Shaping a minibinder for a glycosyltransferase 28 domain

The binder covers a surface of helices and loops, rich in leucine and isoleucine, on a glycosyltransferase 28 domain from Bacteroidales.

Target sequence: MDRIKLFVPLGTQKFPFGRIITALNLLVDQGKYQADEIVMQSALYPVKPKFTHFGLIPHEDFDCYMQEAEVVVTHSGVNSIISCMEMGKPLVVCPRLHEYNEHVDNHQMEIATLMRDKYDVLICTDMKDLPELIEKAKTHKYKPWVSHREELLEAIRELIV

Starting binder, 64 residues: SMKENFDKAWKLVVELEPNMINDRTFALKDRADATDERFKNGEITKEESDAEIKQILYELIEAL

A model of the two together, with the target as the first chain:
Amino acid sequence: MDRIKLFVPLGTQKFPFGRIITALNLLVDQGKYQADEIVMQSALYPVKPKFTHFGLIPHEDFDCYMQEAEVVVTHSGVNSIISCMEMGKPLVVCPRLHEYNEHVDNHQMEIATLMRDKYDVLICTDMKDLPELIEKAKTHKYKPWVSHREELLEAIRELIV
Amino acid sequence: SMKENFDKAWKLVVELEPNMINDRTFALKDRADATDERFKNGEITKEESDAEIKQILYELIEAL
């Protein structure tokens, strides 16, 4: 695999995220990234990307992009966020927002807010901030993800009694 | 009510182990919501609803 600069996995559900595609296209137009330095995976492409993109990526290639990318830019998919955190990848989380018809509600914003507040994960809600946040992500240190499984199980058992 | 306790448990899953929000655990949430709707519609009693949701909470523990 050639080394890439940005990997942008947006999940497998058919929810649009045109704002992020438009923002990344602008970076290519401005010459800040070459078309082959960005790889996106998405179920929908409401805007035509000017960079490398796929509907689905085989597991092996997905893992290679995830490991090799300088920065991962993703949505508030919990699996994507935690996988990046466990690998220590530079990360920007861009929640889908209901006001832009990107999701049925603002659940992704709630997840992003939790990860920002608890783990200091960088979040991007206005795509005009995305270029600055990508650069910041290269040196930004978020807190390690920590499982609280035993605490959770104990608390739930107390609710049953 | 046991539905209130399920809702508290679900909030804790989101806050403490968000990686455990998946098809299996979401199906348990959907079952608890459906049981509560049957109670609100008068199809089952409060005691029947609480018993069903208590079982769903045990299944949630097993899924986590």

At the outset, the binder's first and third helices lie against target Leu152, Ile156, Leu159 and Ile160, while the loop after its first helix meets the target stretch from Trp145 to Arg149. Every structure and every effect on binding described here is computed rather than measured.

Problem: What does N19Y/K54I do to the starting design?

Solution: Computed binding goes down sharply, so the start remains the working design. Binder Asn19 sits against target Ile82 and Trp145, and binder Lys54 against Ile160. The variant cannot be placed reliably on the target, leaving the cause unclear.

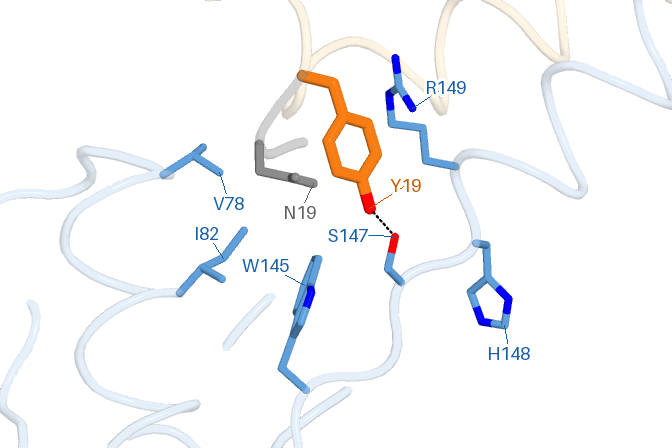
N19Y is shown near target Ile82 and Trp145, with the old side chain gray, the new one orange and target residues blue. Throughout, dashed lines are the polar contacts of just the one model drawn; some don't hold up in repeat predictions, and the text doesn't count them.

Problem: How does V14K/I21L fare?

Solution: It is predicted to be helpful, and both substitutions enter the working design. In the binder's loop, Leu21 reaches target Ile111, where Ile21 has no stable partner. In the first helix, Lys14 rests on target Leu114, which valine only grazes. Better hydrophobic coverage may explain the gain, though neither substitution can be credited alone. Binder Pro18 also trades target Val78 for Tyr119.

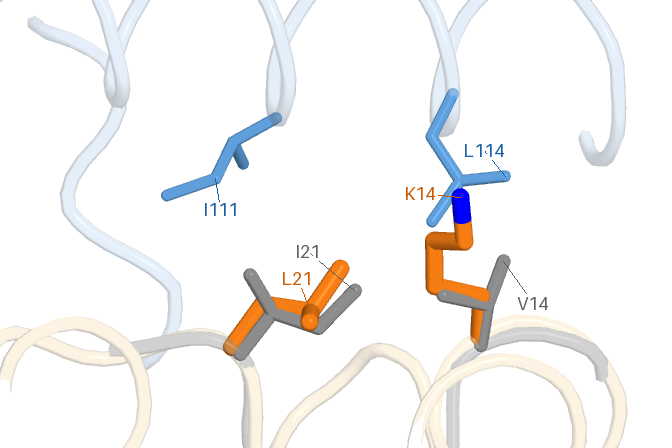
V14K/I21L appears with target Ile111 and Leu114, the old binder overlaid on the new pose.

Problem: What follows from E17V/Y58I?

Solution: The pair is expected to reduce affinity greatly and is dropped. Binder Glu17 hydrogen-bonds to target Ser147 and the backbone of His148 and Arg149. Valine's side chain cannot make these bonds, which is the likelier cause, since binder residue 58 touches target Ile160 either way.

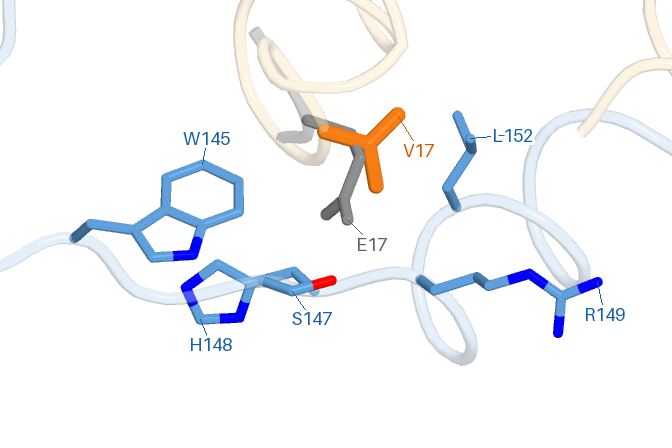
E17V is drawn with target Ser147, His148 and Arg149.

Problem: How does F26M/L57Y compare with the working design?

Solution: Computed binding goes down, and neither substitution is kept. Phe26, in the binder's second helix, lies against target His107, Glu110 and Ile111, whereas methionine finds no lasting contact. Binder Tyr57 retains leucine's contact with target Ile160 and adds a hydrogen bond to the Ile156 backbone, apparently too little compensation.

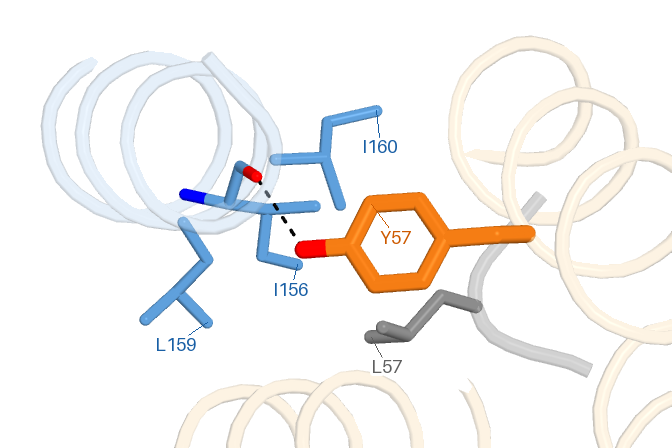
L57Y is shown beside target Ile156, Leu159 and Ile160.

Problem: What is the effect of L12A/I61L?

Solution: This design is expected to enhance affinity and becomes the working design. In the third helix, Leu61 keeps isoleucine's contacts with target Ile156, Arg157 and Ile160 and adds Leu153. Binder residue 12 only skims the target before and after. Leucine's shape may fit this nonpolar face better, or the smaller alanine may let the helices settle.

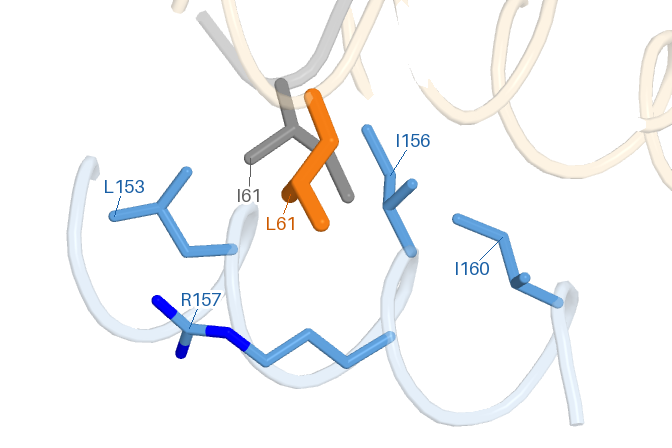
I61L appears among target Leu153, Ile156, Arg157 and Ile160.

Problem: What happens with E4M/Y58E?

Solution: Computed binding goes up, and both substitutions carry forward. Residue 4, in the first helix, stays off the target, while residue 58, in the third, touches target Ile160 as either tyrosine or glutamate. The contacts do not explain the gain.

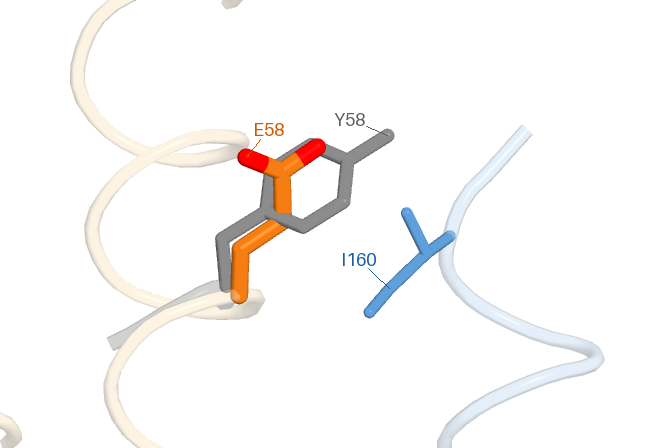
Y58E is shown next to target Ile160.

Problem: And K14I/L61M?

Solution: It is predicted to be very harmful and is set aside. Binder residue 14 still meets target Leu114, and Met61 has the same partners as leucine. Only the contact of binder Leu60 with target Ile156 disappears, which hardly accounts for so large a fall.

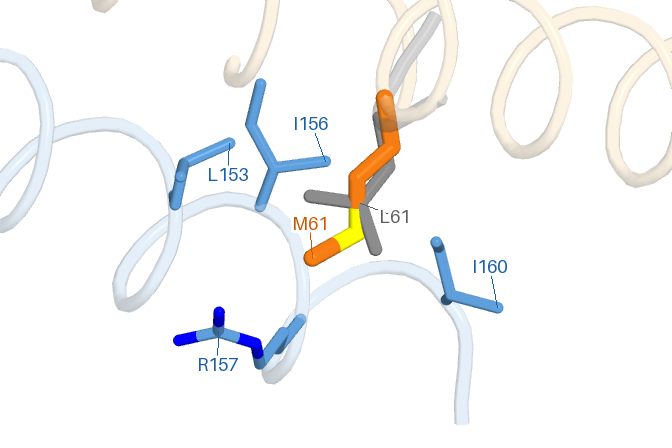
L61M is drawn with target Leu153, Ile156, Arg157 and Ile160.

Problem: Where does E17R/L57K lead?

Solution: Computed binding goes down steeply, and the working design stands. No dependable bound arrangement emerges. Arginine may be unable to reproduce binder Glu17's hydrogen bonds near the positive target Arg149, and lysine brings charge where binder Leu57 covers target Ile156, Leu159 and Ile160. Either could be responsible.

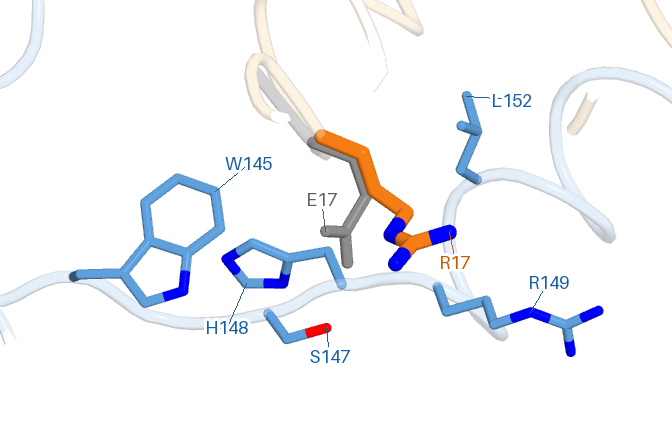
E17R appears beside target Ser147, His148 and Arg149.

Problem: What comes of L57R/L64Y?

Solution: These substitutions are expected to reduce affinity severely and are discarded. Binder Arg57 merely brushes target Leu159 and Ile160, suggesting that a charged group replaces leucine poorly on this greasy patch. At the binder's end, Tyr64 keeps leucine's contacts and also leans on target Arg149, though its bulk may contribute to the loss.

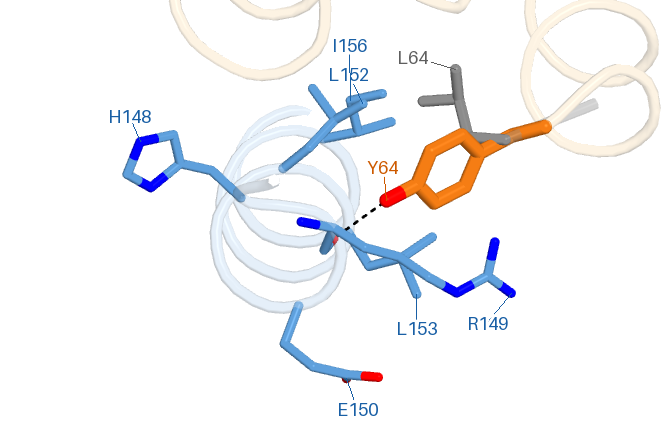
L64Y is shown with target Arg149, Leu152 and Leu153.

Problem: What does E17N do by itself?

Solution: It is predicted to be helpful and joins the working design. Binder Asn17 preserves the hydrogen bonds to target Ser147 and the His148 and Arg149 backbone, and neighbouring Pro18 gains contact with target Trp145. A shorter, neutral side chain plausibly lets the loops sit closer while satisfying the same polar groups.

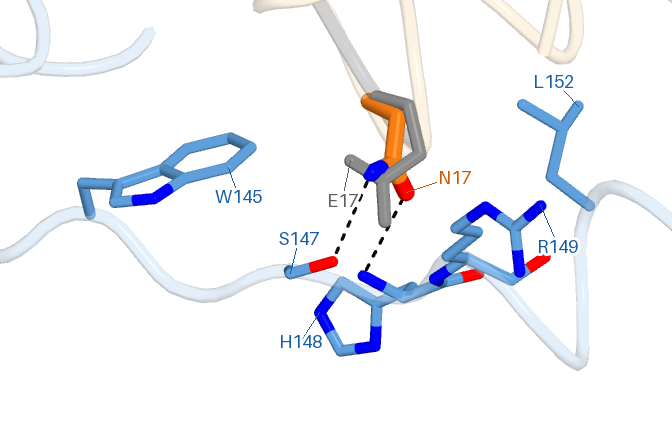
E17N is drawn against target Trp145, Ser147, His148 and Arg149.

Problem: How does the design with L21W/F26Q perform?

Solution: Its computed binding goes far down, so it is not retained. Both new residues hydrogen-bond to target His107, but Gln26 gives up phenylalanine's packing against target His107 and Ile111. Trp21 spreads beyond leucine's footprint, while binder Lys14 loses target Leu114 and binder Pro18 loses Met115 and Tyr119. The added bonds seem a poor exchange for nonpolar contact.

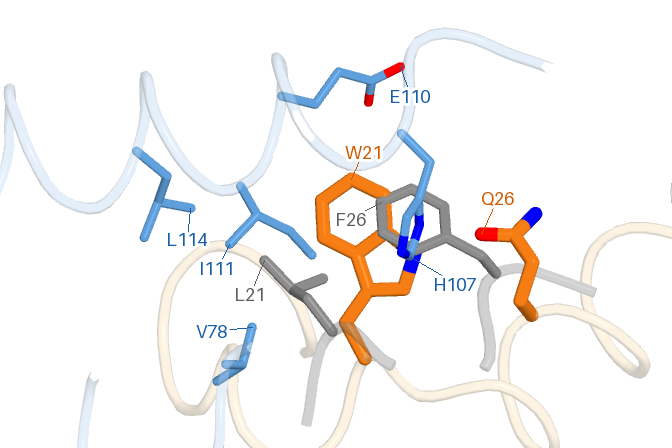
L21W/F26Q appears with target His107, Glu110 and Ile111.

Problem: What about L21F/D30S?

Solution: The pair is predicted to be strongly harmful and is left behind. Serine removes the like-charge pairing of binder Asp30 with target Asp105, and Phe21 touches target Leu114 as well as Ile111. However, binder Asn17 loses target Leu152, and binder Pro18 loses Tyr119 and Trp145. The larger ring may displace the loop.

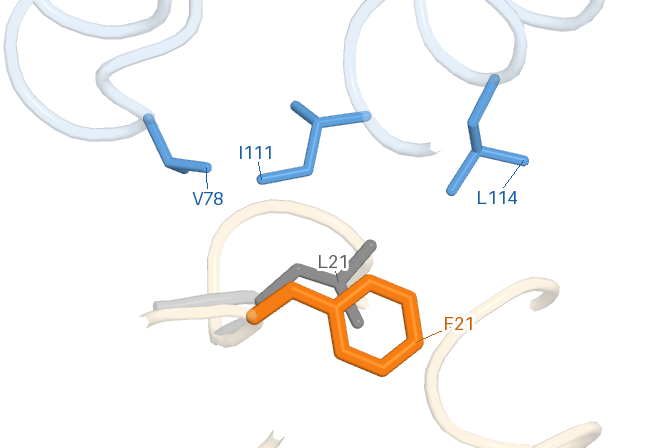
L21F is shown near target Val78, Ile111 and Leu114.

Problem: How does L16M/L57S turn out?

Solution: It is expected to reduce affinity, leaving the working design as it is. In the first helix, Met16 matches leucine's contacts with target His148, Glu151 and Leu152. Binder Ser57 keeps target Ile160 but no longer reaches Ile156 or Leu159, making this small polar residue the likelier cause.

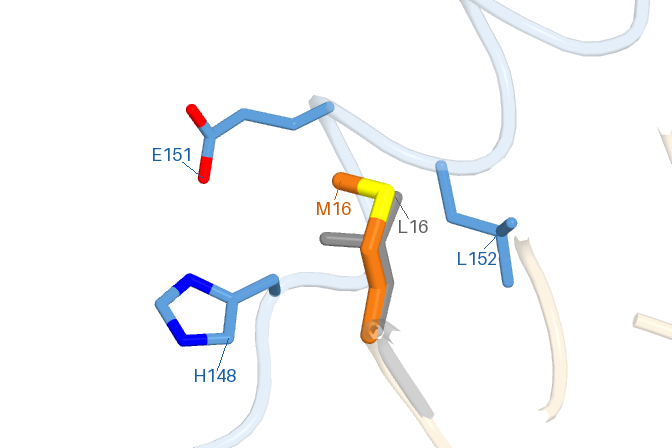
L16M is drawn with target His148, Glu151 and Leu152.

Problem: What results from P18L?

Solution: Computed binding goes down, and proline stays. Leucine keeps target Met115 and Tyr119 and gains Leu114 and Lys118, but leaves Trp145. Binder Asn17 also loses its hydrogen bond to the target His148 backbone, so proline's rigidity may help position its neighbour.

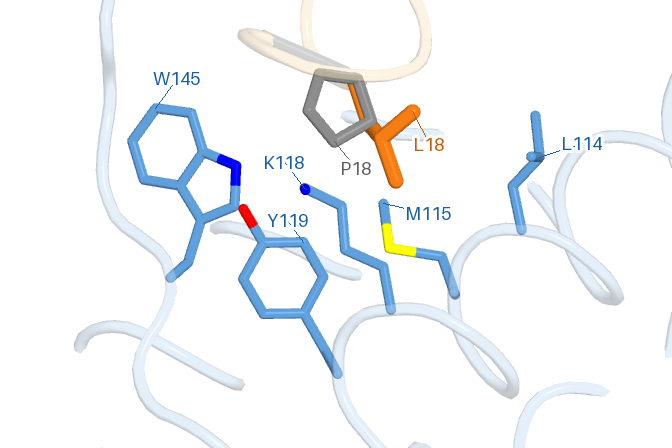
P18L appears among target Leu114, Met115, Lys118, Tyr119 and Trp145.

Problem: What does L21I do?

Solution: Restoring isoleucine is expected to reduce affinity substantially, so leucine remains. Both touch target Ile111, but binder Pro18 again loses target Tyr119. Isoleucine branches closer to the backbone and may bend the loop differently. Since the two are the same size, shape appears to matter here.

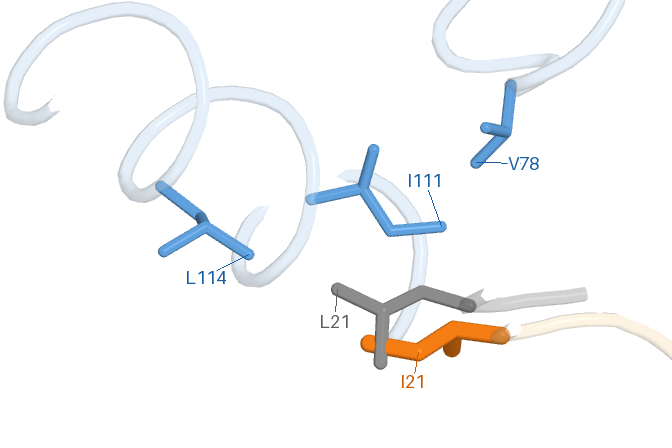
L21I is shown beside target Val78, Ile111 and Leu114.

Problem: How does L16M/L64G compare?

Solution: It is predicted to be harmless, with about the same computed binding, and is not adopted. Met16 again keeps leucine's partners. Binder Gly64 loses target Leu152 and Leu153 but retains its backbone hydrogen bond to Arg149, suggesting that the terminal side chain is dispensable. The result also points to L57S as the liability in L16M/L57S.

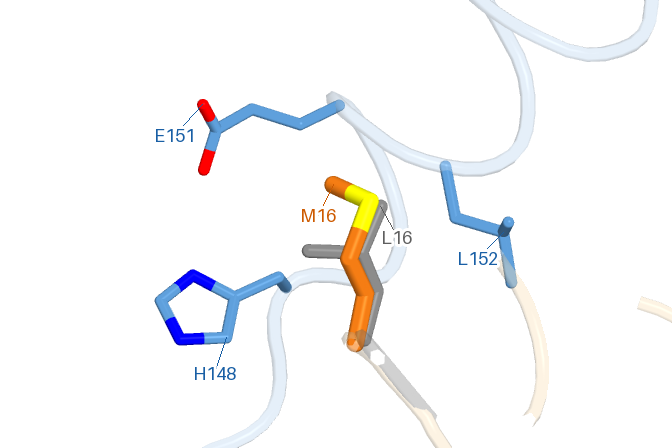
L16M appears next to target His148, Glu151 and Leu152.

The best design overall carries E4M/L12A/V14K/E17N/I21L/Y58E/I61L. Its interface is confidently modelled, and its predicted binding is far better than that of the start.

Final sequence: SMKMNFDKAWKAVKELNPNMLNDRTFALKDRADATDERFKNGEITKEESDAEIKQILEELLEAL

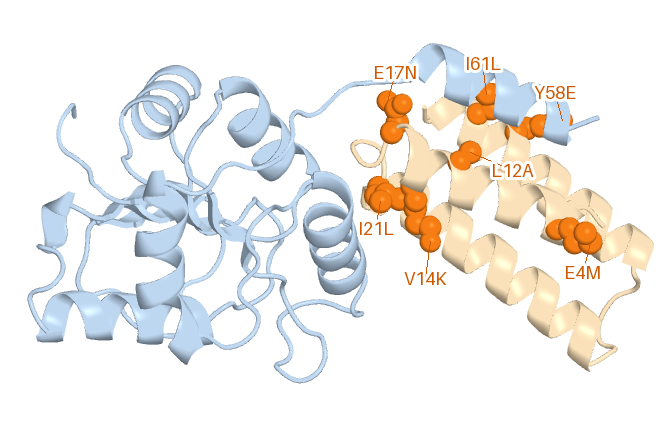
The whole final complex is shown with the target pale blue, the binder pale orange and side chains that differ from the start as orange spheres.

The predictions favor a precisely shaped binder loop. Position 17 wants a polar side chain that bonds to target Ser147 and the adjoining backbone, with asparagine the best tried. Proline suits position 18, and leucine suits 21, against target Ile111. Designs with isoleucine or an aromatic ring at 21 all fare worse and lack the contact between binder Pro18 and target Tyr119.

Beyond the loop, the predictions favor hydrophobic packing, although this evidence comes from paired substitutions: binder Phe26 against target His107 and Ile111, and leucines at binder positions 57 and 61 along the target helix from Leu153 to Ile160. They argue against charged or small polar residues at 57, and against trading close nonpolar fit for extra hydrogen bonds.